# Nanobody mutations against a DUF4258 domain-containing protein

The target was a DUF4258 domain-containing protein from Thermaceae.

Target sequence: MAGGEEPFDFSTSQIHAWEVERIRQAFRQGRYSIEKHAFRRMMERGIRPNEVRDVVMNGAAVSKDLPGNPRDRRPGINFERTLEDDRRVRVKVSWREGYFVVTTHEVSG

Starting nanobody, numbered sequentially along the chain: DVQLVESGGGLVQPGGSLRLSCAASGRTFSNYVMGWFRQAPGKAREFVVAIIPNGDTFDAVSLEGRFTISRDNAKNTVYLQINSLRPEDTAVYYCASLRDSITFKFGQEPGYAYWGQGTLVTVSS

This is the structural model for those sequences.
């Protein structure tokens, strides 16, 4: 059940396997959202929705952004994958009002 | 005022194919995410596939490969091609238009603001 309980341990920057599995279970079931701003950039940069899912499901969890960075870093876990066409795609998954949310993405390559 | 009308449902044999249509009025749908859902008897309505404004698609993991969404912008119409039909595909199929929101829930019922009445597909020998 997509619930209101915070699924991240923000007491540490270490990424726990259970955090990743909760995210991936939700993504497997289609139980996530994409911020409007992130979606617009995805379309502008040619990142397909299925590629975002692939990065989360099959990429590496590379870092955790903790709360308390007032500049512009939303808390969450960053996933990264080099796609078949050599694009290196990074996707941040955050938690917002009971749902996992894709909030940012980066493309290099 | 947005209206969505599905058509093309009917009785088909296992292994067959069917194309469903969804005609939209009240808005130019090419600026919106459009999706298909289905509801089998006694089950919750579930996501099948969506098409986003740039033409890319997003599908349910479990149904990958048998369901193809497409659109005709001139007719303001979205299609669902269903191939290799199986008895478990028996359901009412619904066309829906995504809610304009700060977050988009492409694969989830609450993400959609406007719904058609549904068209019944029955797969039986």
């Amino acid at each position: 059940m997509a619930g209101g309980e915070e699924p991240f341990d923000f007491s540490t920057s270490q990424i726990h396997a259970w955090e990743v599995e909760r995210i991936r279970q939700a993504f497997r079931q289609g139980r996530y959202s994409i911020e409007k701003h992130a979606f617009r950039r995805m379309m502008e940069r040619g990142i397909r929705p299925n590629e975002v899912r692939d990065v989360v499901m099959n990429g590496a969890a590379v870092s955790k952004d903790l709360p308390g960075n007032p500049r512009d870093r939303r808390p969450g876990i960053n996933f990264e994958r080099t796609l078949e066409d050599d694009r290196r795609v990074r996707v941040k998954v955050s938690w917002r009002e009971g749902y996992f949310v894709v909030t940012t993405h980066e493309v290099s390559g | 005022d947005v209206q969505l009308v599905e058509s093309g449902g009917g009785l088909v044999q296992p292994g067959g194919s069917l194309r469903l249509s969804c005609a939209a009025s009240g808005r130019t749908f090419s600026n919106y995410v459009m999706g298909w859902f289905r509801q089998a008897p006694g089950k919750a309505r579930e996501f099948v596939v969506a098409i986003i404004p740039n033409g890319d698609t997003f599908d349910a993991v479990s149904l990958e490969g048998r369901f193809t969404i497409s659109r005709d912008n001139a007719k303001n119409t979205v299609y669902l091609q269903i191939n290799s039909l199986r008895p478990e595909d028996t359901a009412v199929y619904y066309c829906a238009s995504l809610r304009d929101s700060i977050t988009f829930k492409f694969g989830q019922e609450p993400g959609y603001a406007y719904w058609g009445q549904g068209t019944l597909v029955t797969v039986s020998s």

All structures and binding outcomes here were computed predictions, and none was measured.

## Pro53Trp and Ser101Glu

The first design combined Pro53Trp in CDR2 with Ser101Glu in CDR3 and came out far behind its parent, the starting nanobody, in the prediction. Pro53 had rested against the target's helical Phe39 and Met43, while Ser101 only grazed target Lys36. No reliable complex was modelled. Tryptophan may have crowded the helix, but the two effects could not be separated.

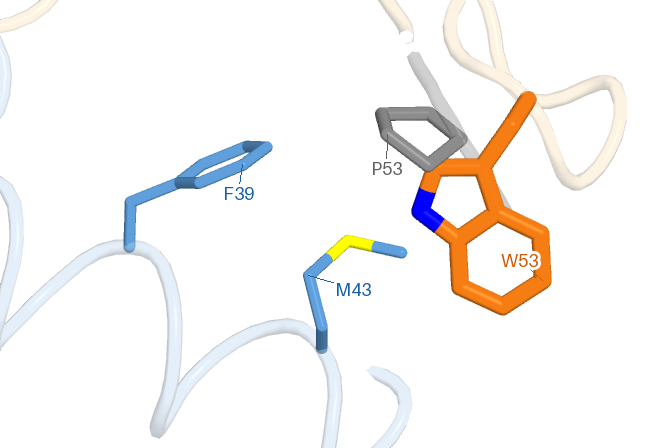
Pro53Trp beside target Phe39 and Met43, with the old side chain gray, the new one orange and target residues blue. Here and below, any dashes link polar atoms that lie close in one sampled model; some don't hold up in repeat predictions, and the text doesn't count them.

## Asp100Ser and Ile102Val

With Asp100Ser and Ile102Val in CDR3, the design came out behind in the prediction. Serine lost the salt bridge to target Lys36 and made no persistent contact. Valine kept the main-chain hydrogen bond to Lys36 but no longer reached target Arg96. Binder Thr57 gained a backbone hydrogen bond to target Asn50. The missing charge pair was a plausible, though not isolated, cause of the decline.

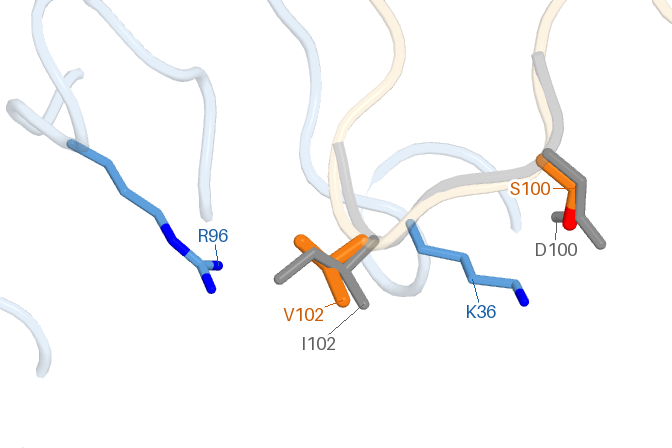
Ile102Val and Asp100Ser with target Lys36 and Arg96.

## Asn54Asp and Phe104Lys

Asn54Asp in CDR2 and Phe104Lys in CDR3 left the design far behind in the prediction, without a dependable pose. Asn54 had only brushed target Met43. Phe104 had lain against target Lys36 and Phe39 and formed a main-chain hydrogen bond with Ile34. Lysine probably suited that site poorly, removing a ring and placing a positive charge beside Lys36.

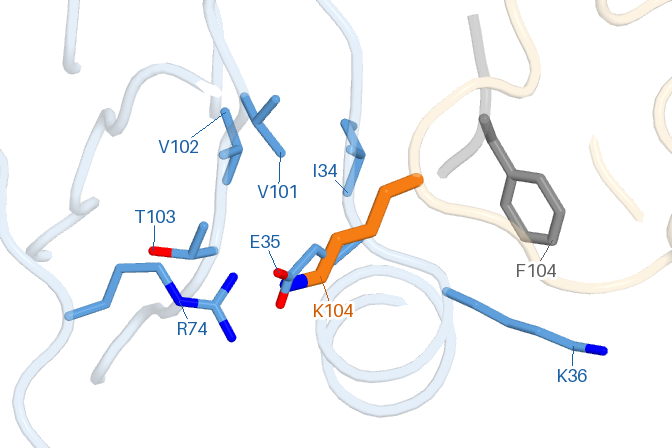
Phe104Lys overlaid on the parent's pose, near target Ile34, Glu35 and Lys36.

## Asp59Arg and Phe104Trp

A design carrying Asp59Arg and Phe104Trp also came out far behind, with no credible complex predicted. In CDR2, Asp59 had formed a salt bridge with target Arg53, so arginine could have introduced repulsion. Tryptophan may separately have been too large for the site beside target Lys36 and Phe39.

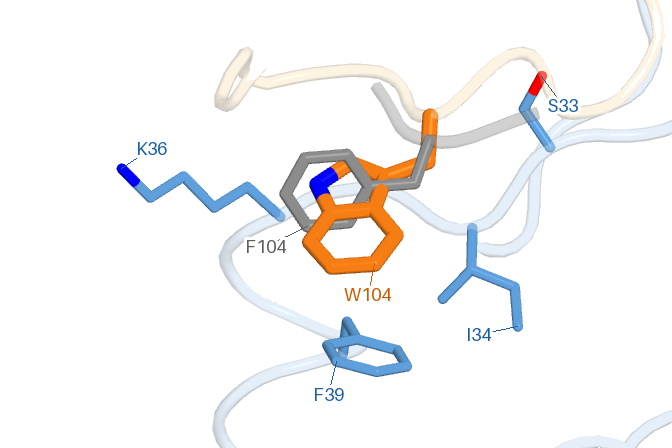
Phe104Trp with target Ser33, Ile34, Lys36 and Phe39.

## Gln108Phe

The prediction put Gln108Phe, in CDR3, far behind the parent. Glutamine had contacted target Arg31 and Tyr99 and hydrogen-bonded to the backbone of Tyr32. The mutant had no well-defined pose, perhaps because a bulky ring could not replace a polar side chain against this exposed loop backbone.

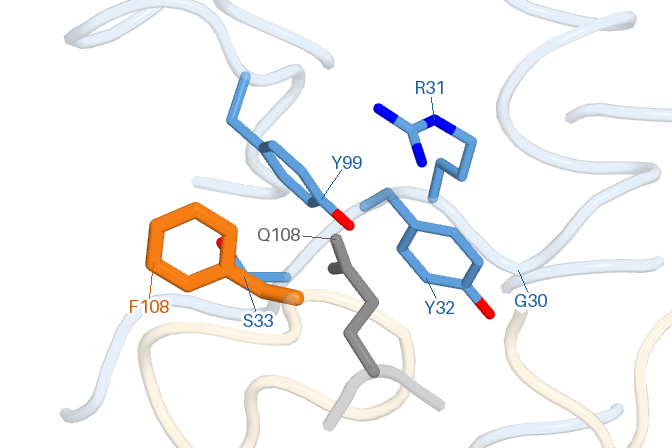
Gln108Phe near target Arg31, Tyr32 and Tyr99.

## Gly107Arg

Gly107Arg came out far behind in the prediction and could not be placed reliably on the target. This CDR3 glycine had made only marginal contact with target Gly30. It may have allowed a close approach or a backbone turn that a long, charged residue could not.

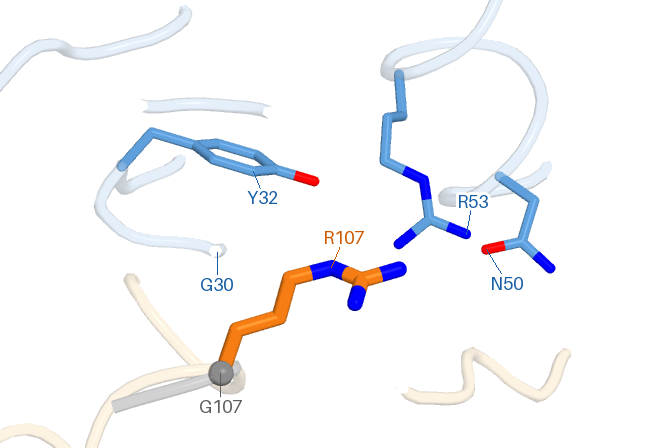
Gly107Arg superimposed on the parent's pose, with target Gly30, Tyr32, Asn50 and Arg53.

## Asp59Trp

Asp59Trp came out about level with the parent in the prediction and was not retained. It removed the salt bridge to target Arg53 and the hydrogen bond to Asn50, while the backbone bond to Arg53 survived. Binder Thr57 gained a backbone bond to Asn50, and binder Ile102 lost contact with target Arg96. The acidic side chain thus appeared dispensable.

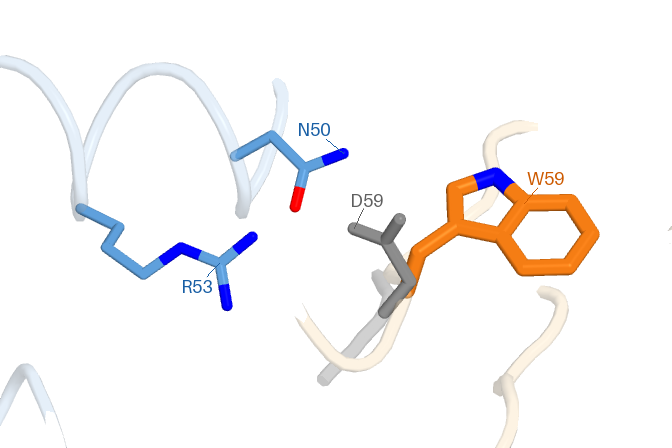
Asp59Trp with target Asn50 and Arg53.

## Val33Phe and Phe104Asp

Together, Val33Phe in CDR1 and Phe104Asp put the design far behind in the prediction. Both original residues had touched target Phe39, and the mutant yielded no trustworthy pose. Added bulk at binder position 33, or a short acid replacing the ring at 104, could have disrupted this nonpolar cluster.

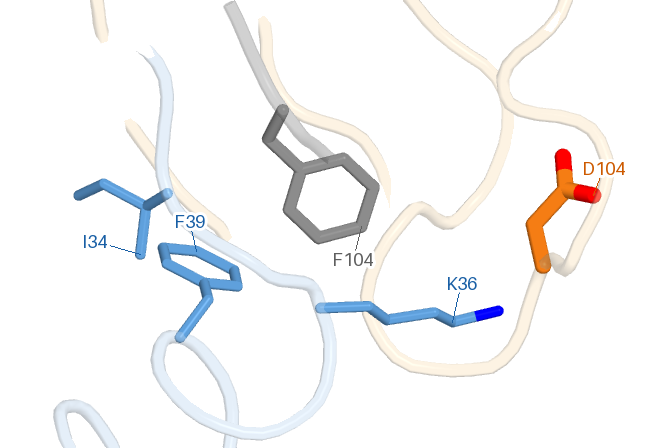
Phe104Asp laid over the parent's pose, beside target Ile34, Lys36 and Phe39.

## Asp56Glu

The CDR2 mutation Asp56Glu came out behind in the prediction. Both acids lay against target Arg48, and binder Thr57 gained a backbone hydrogen bond to target Asn50. These contacts did not explain the decline.

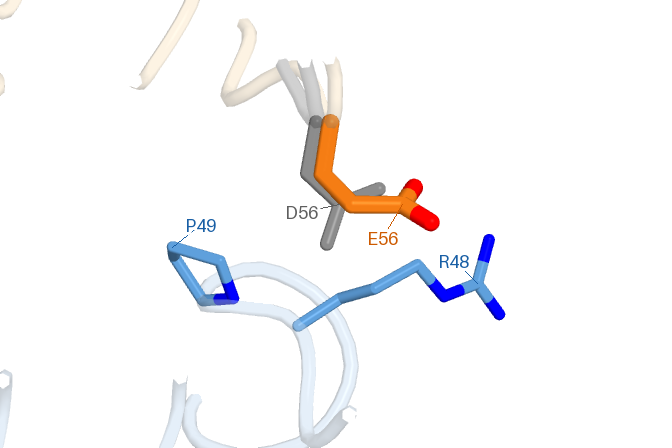
Asp56Glu with target Arg48 and Pro49.

## Ile52Thr and Phe104His

Pairing Ile52Thr with Phe104His gave a design that came out far behind, with an uncertain predicted pose. Ile52, in CDR2, had nestled against target Phe39 and Pro49. Both replacements were smaller and more polar, so either might have weakened the hydrophobic cover over Phe39.

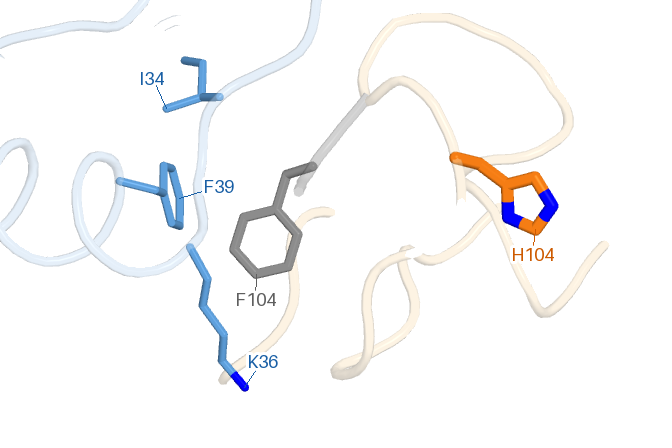
Phe104His overlaid on the parent's pose, with target Ile34, Lys36 and Phe39.

## Phe104Trp and Gly107Asn

In the prediction, Phe104Trp with Gly107Asn came out far behind the parent. No convincing complex remained to inspect. Both mutations enlarged CDR3 residues, one facing target Phe39 and the other near Gly30, and crowding at either site was possible.

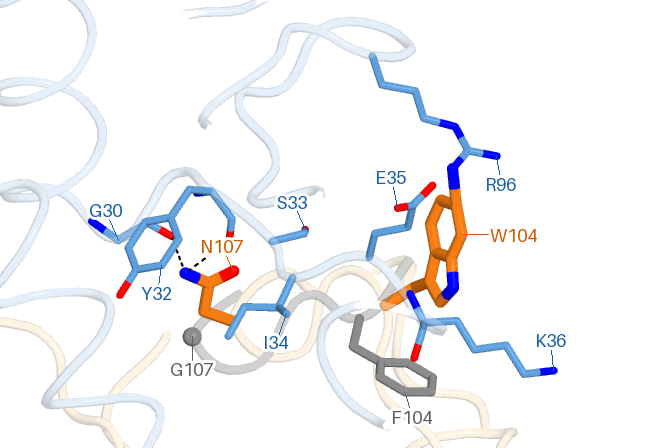
Phe104Trp and Gly107Asn, with target residues including Gly30, Ile34 and Lys36.

## Phe104Tyr

Phe104Tyr came out ahead in the prediction and became the parent. Tyrosine preserved the main-chain hydrogen bond to target Ile34 and the packing against Lys36 and Phe39. The retained six-membered ring probably preserved the fit, but no new contact at this position accounted for the gain.

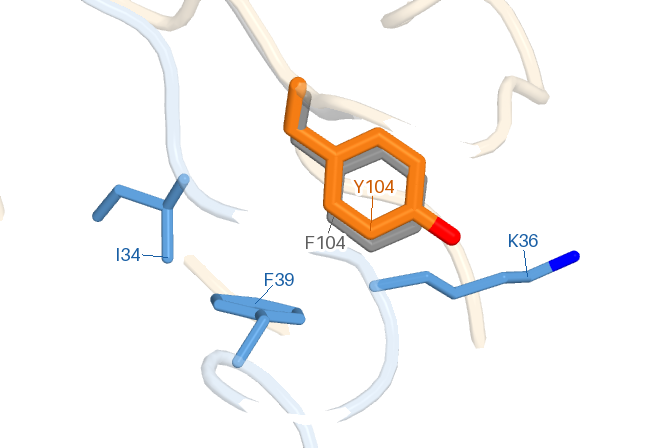
Phe104Tyr with target Ile34, Lys36 and Phe39.

## Phe58Trp

Against the Tyr104 parent, Phe58Trp in CDR2 came out behind in the prediction. Phenylalanine had contacted target Tyr32, Pro49 and Arg53, whereas tryptophan met Pro49 and Asn50. Binder Gln108 also lost contact with target Arg31. In this background, the larger ring seemed to settle away from Tyr32, which may have been costly.

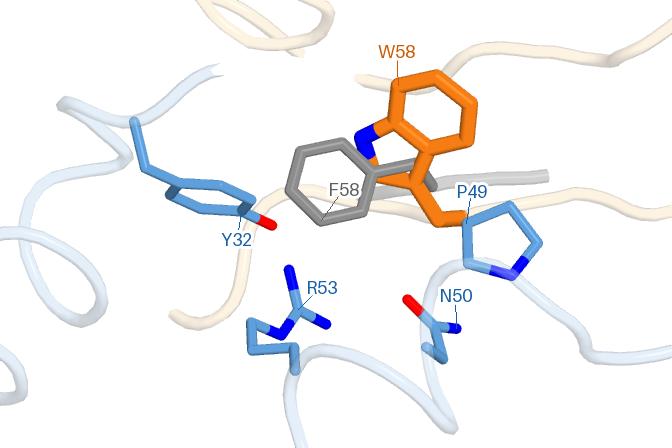
Phe58Trp among target Tyr32, Pro49, Asn50 and Arg53.

## Tyr104Ile and Gln108Pro

The design with Tyr104Ile and Gln108Pro came out far behind in the prediction and lacked a reliable pose. Isoleucine removed the flat ring from beside target Lys36 and Phe39. Proline replaced a glutamine that in this parent touched target Gly30 and Arg31, and it may have constrained CDR3. Neither effect was isolated.

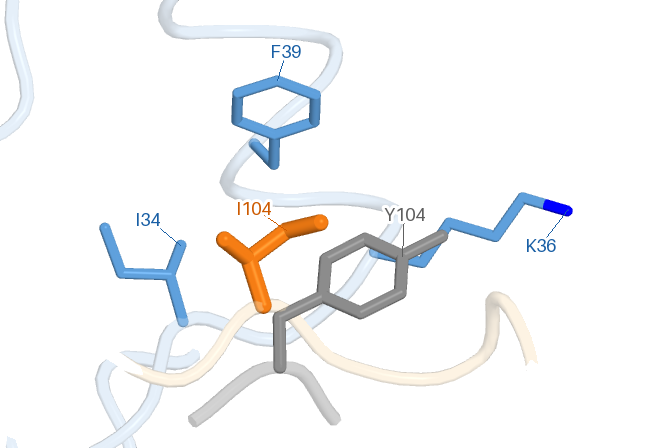
Tyr104Ile with target Ile34, Lys36 and Phe39.

## Phe106Glu

On its own, Phe106Glu in CDR3 came out far behind, and the prediction gave no settled complex. Phe106 had covered target Ile34 and Phe39. Burying a carboxylate against these nonpolar residues would carry a desolvation cost, a likely reason for the result.

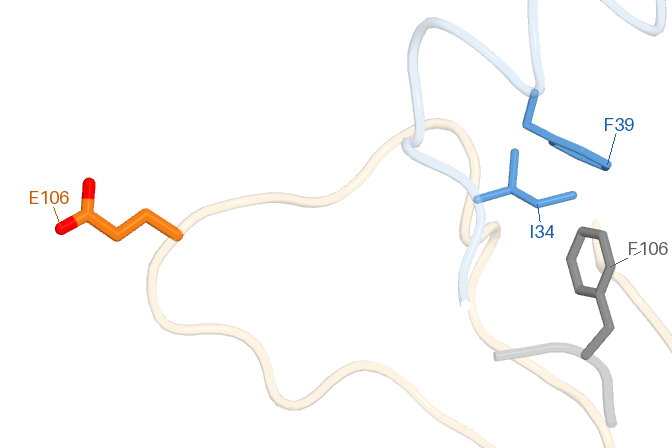
Phe106Glu superimposed on the parent's pose, beside target Ile34 and Phe39.

## Tyr104Trp

Tyr104Trp came out far behind the parent in the prediction, with no dependable binding mode. Tryptophan was tested here without a second mutation, so aromatic character alone was evidently insufficient. Its fused rings may not have fitted against target Lys36 and Phe39 while the backbone stayed bonded to Ile34.

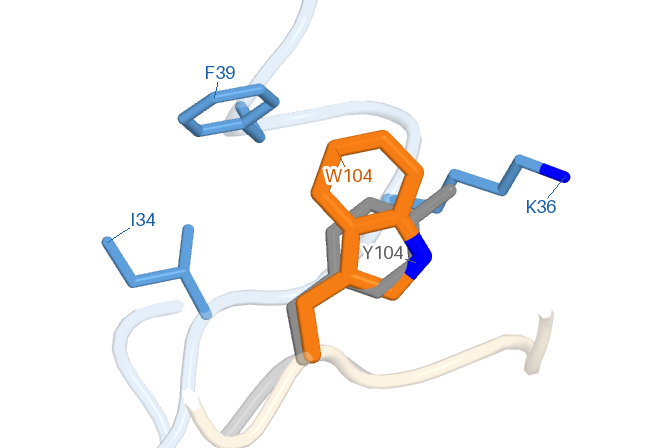
Tyr104Trp with target Ile34, Lys36 and Phe39.

## Ile102Val and Phe106Ile

Ile102Val and Phe106Ile together came out ahead in the prediction, and both were carried forward. Valine kept the main-chain bond to target Lys36. Ile106 stayed against target Phe39 but no longer touched Ile34. Binder Asn54 gained contact with target Met43, while binder Phe58 lost target Tyr32.

The smaller hydrophobic residues may have let the loops settle differently, although neither could be credited alone. Valine's presence here also pointed to Asp100Ser as the likelier cause of that earlier pair's decline.

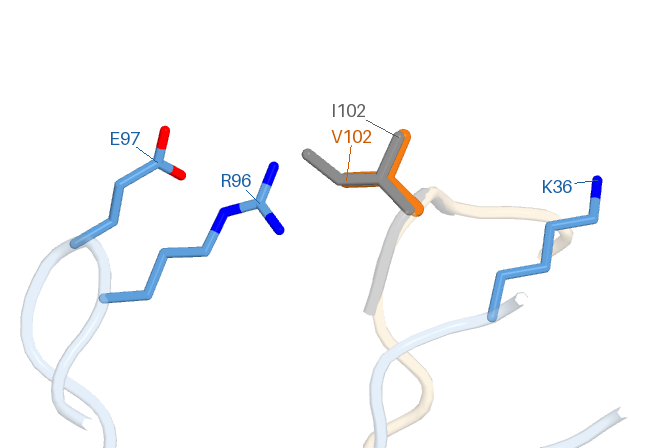
Ile102Val with target Lys36, Arg96 and Glu97.

## Ile52Leu

With Ile52Leu, the design came out roughly even in the prediction, and the parent was kept. Both isomers contacted target Phe39, Met43 and Pro49, suggesting that hydrophobic bulk mattered more here than branching.

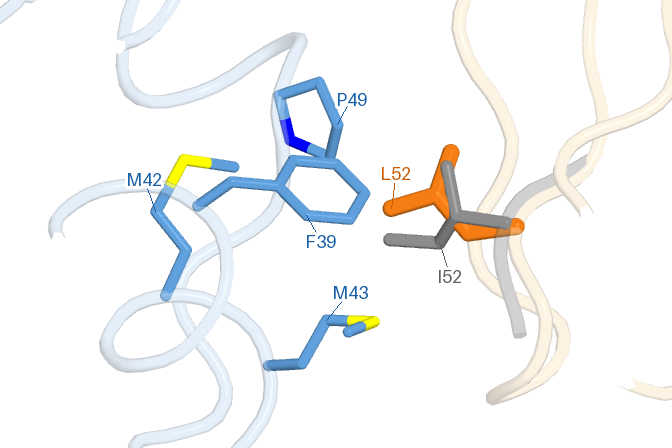
Ile52Leu with target Phe39, Met42, Met43 and Pro49.

## Phe58Trp

Introduced into the parent carrying Val102, Tyr104 and Ile106, Phe58Trp came out ahead in the prediction and was retained. Here phenylalanine had touched target Pro49, Asn50 and Arg53, while tryptophan met Tyr32 and Pro49. Binder Gln108 lost a hydrogen bond to the backbone of target Gly30.

The mutation thus restored the Tyr32 contact that it had removed in the earlier background. The smaller residue at binder position 106 may have made room for the larger ring, though this was not tested separately.

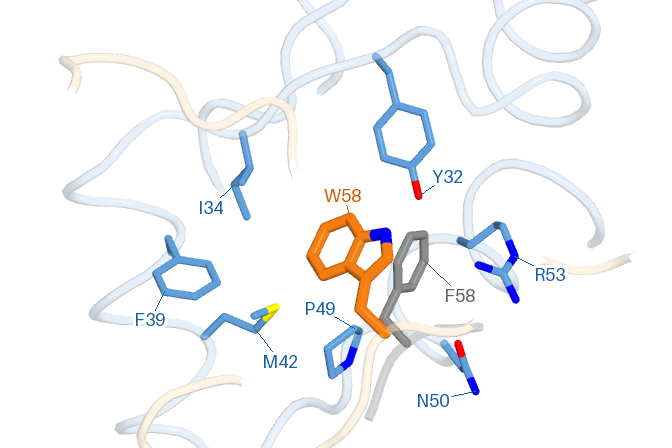
Phe58Trp with target residues including Tyr32, Pro49, Asn50 and Arg53.

## Final design

The best design carried Phe58Trp, Ile102Val, Phe104Tyr and Phe106Ile. It came out far ahead of the starting nanobody in the prediction, with a confidently modelled interface.

Final sequence: DVQLVESGGGLVQPGGSLRLSCAASGRTFSNYVMGWFRQAPGKAREFVVAIIPNGDTWDAVSLEGRFTISRDNAKNTVYLQINSLRPEDTAVYYCASLRDSVTYKIGQEPGYAYWGQGTLVTVSS

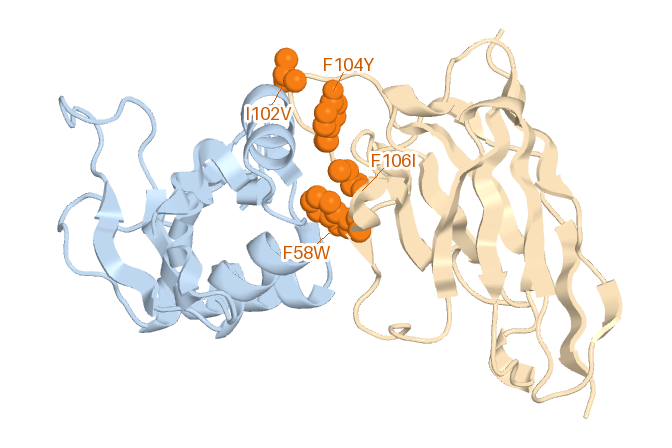
The final complex, with the target pale blue, the binder pale orange and the mutated side chains as orange spheres.

## What the predictions favored

The predictions favored a hydrophobic cover over target Phe39, supplied by binder Val33, Ile52, Pro53, Tyr104 and Ile106. Position 104 tolerated only phenylalanine or, better, tyrosine among the residues tried, though only tryptophan's penalty was isolated. Position 106 suited a nonpolar side chain, and position 52 accepted isoleucine or leucine. At position 58, tryptophan was favored only in the background where it reached target Tyr32.

Around this core, the favored designs kept main-chain bonds from binder positions 102 and 104 to target Lys36 and Ile34. They also kept the salt bridge from binder Asp100 to Lys36, and a polar Gln108 against the target's Gly30 to Tyr32 loop. The charge on binder Asp59 appeared optional.

The clearest changes to avoid, according to the predictions, were tryptophan at binder position 104, glutamate at 106, arginine in place of Gly107 and phenylalanine at 108. Lengthening Asp56 to glutamate carried a smaller predicted penalty.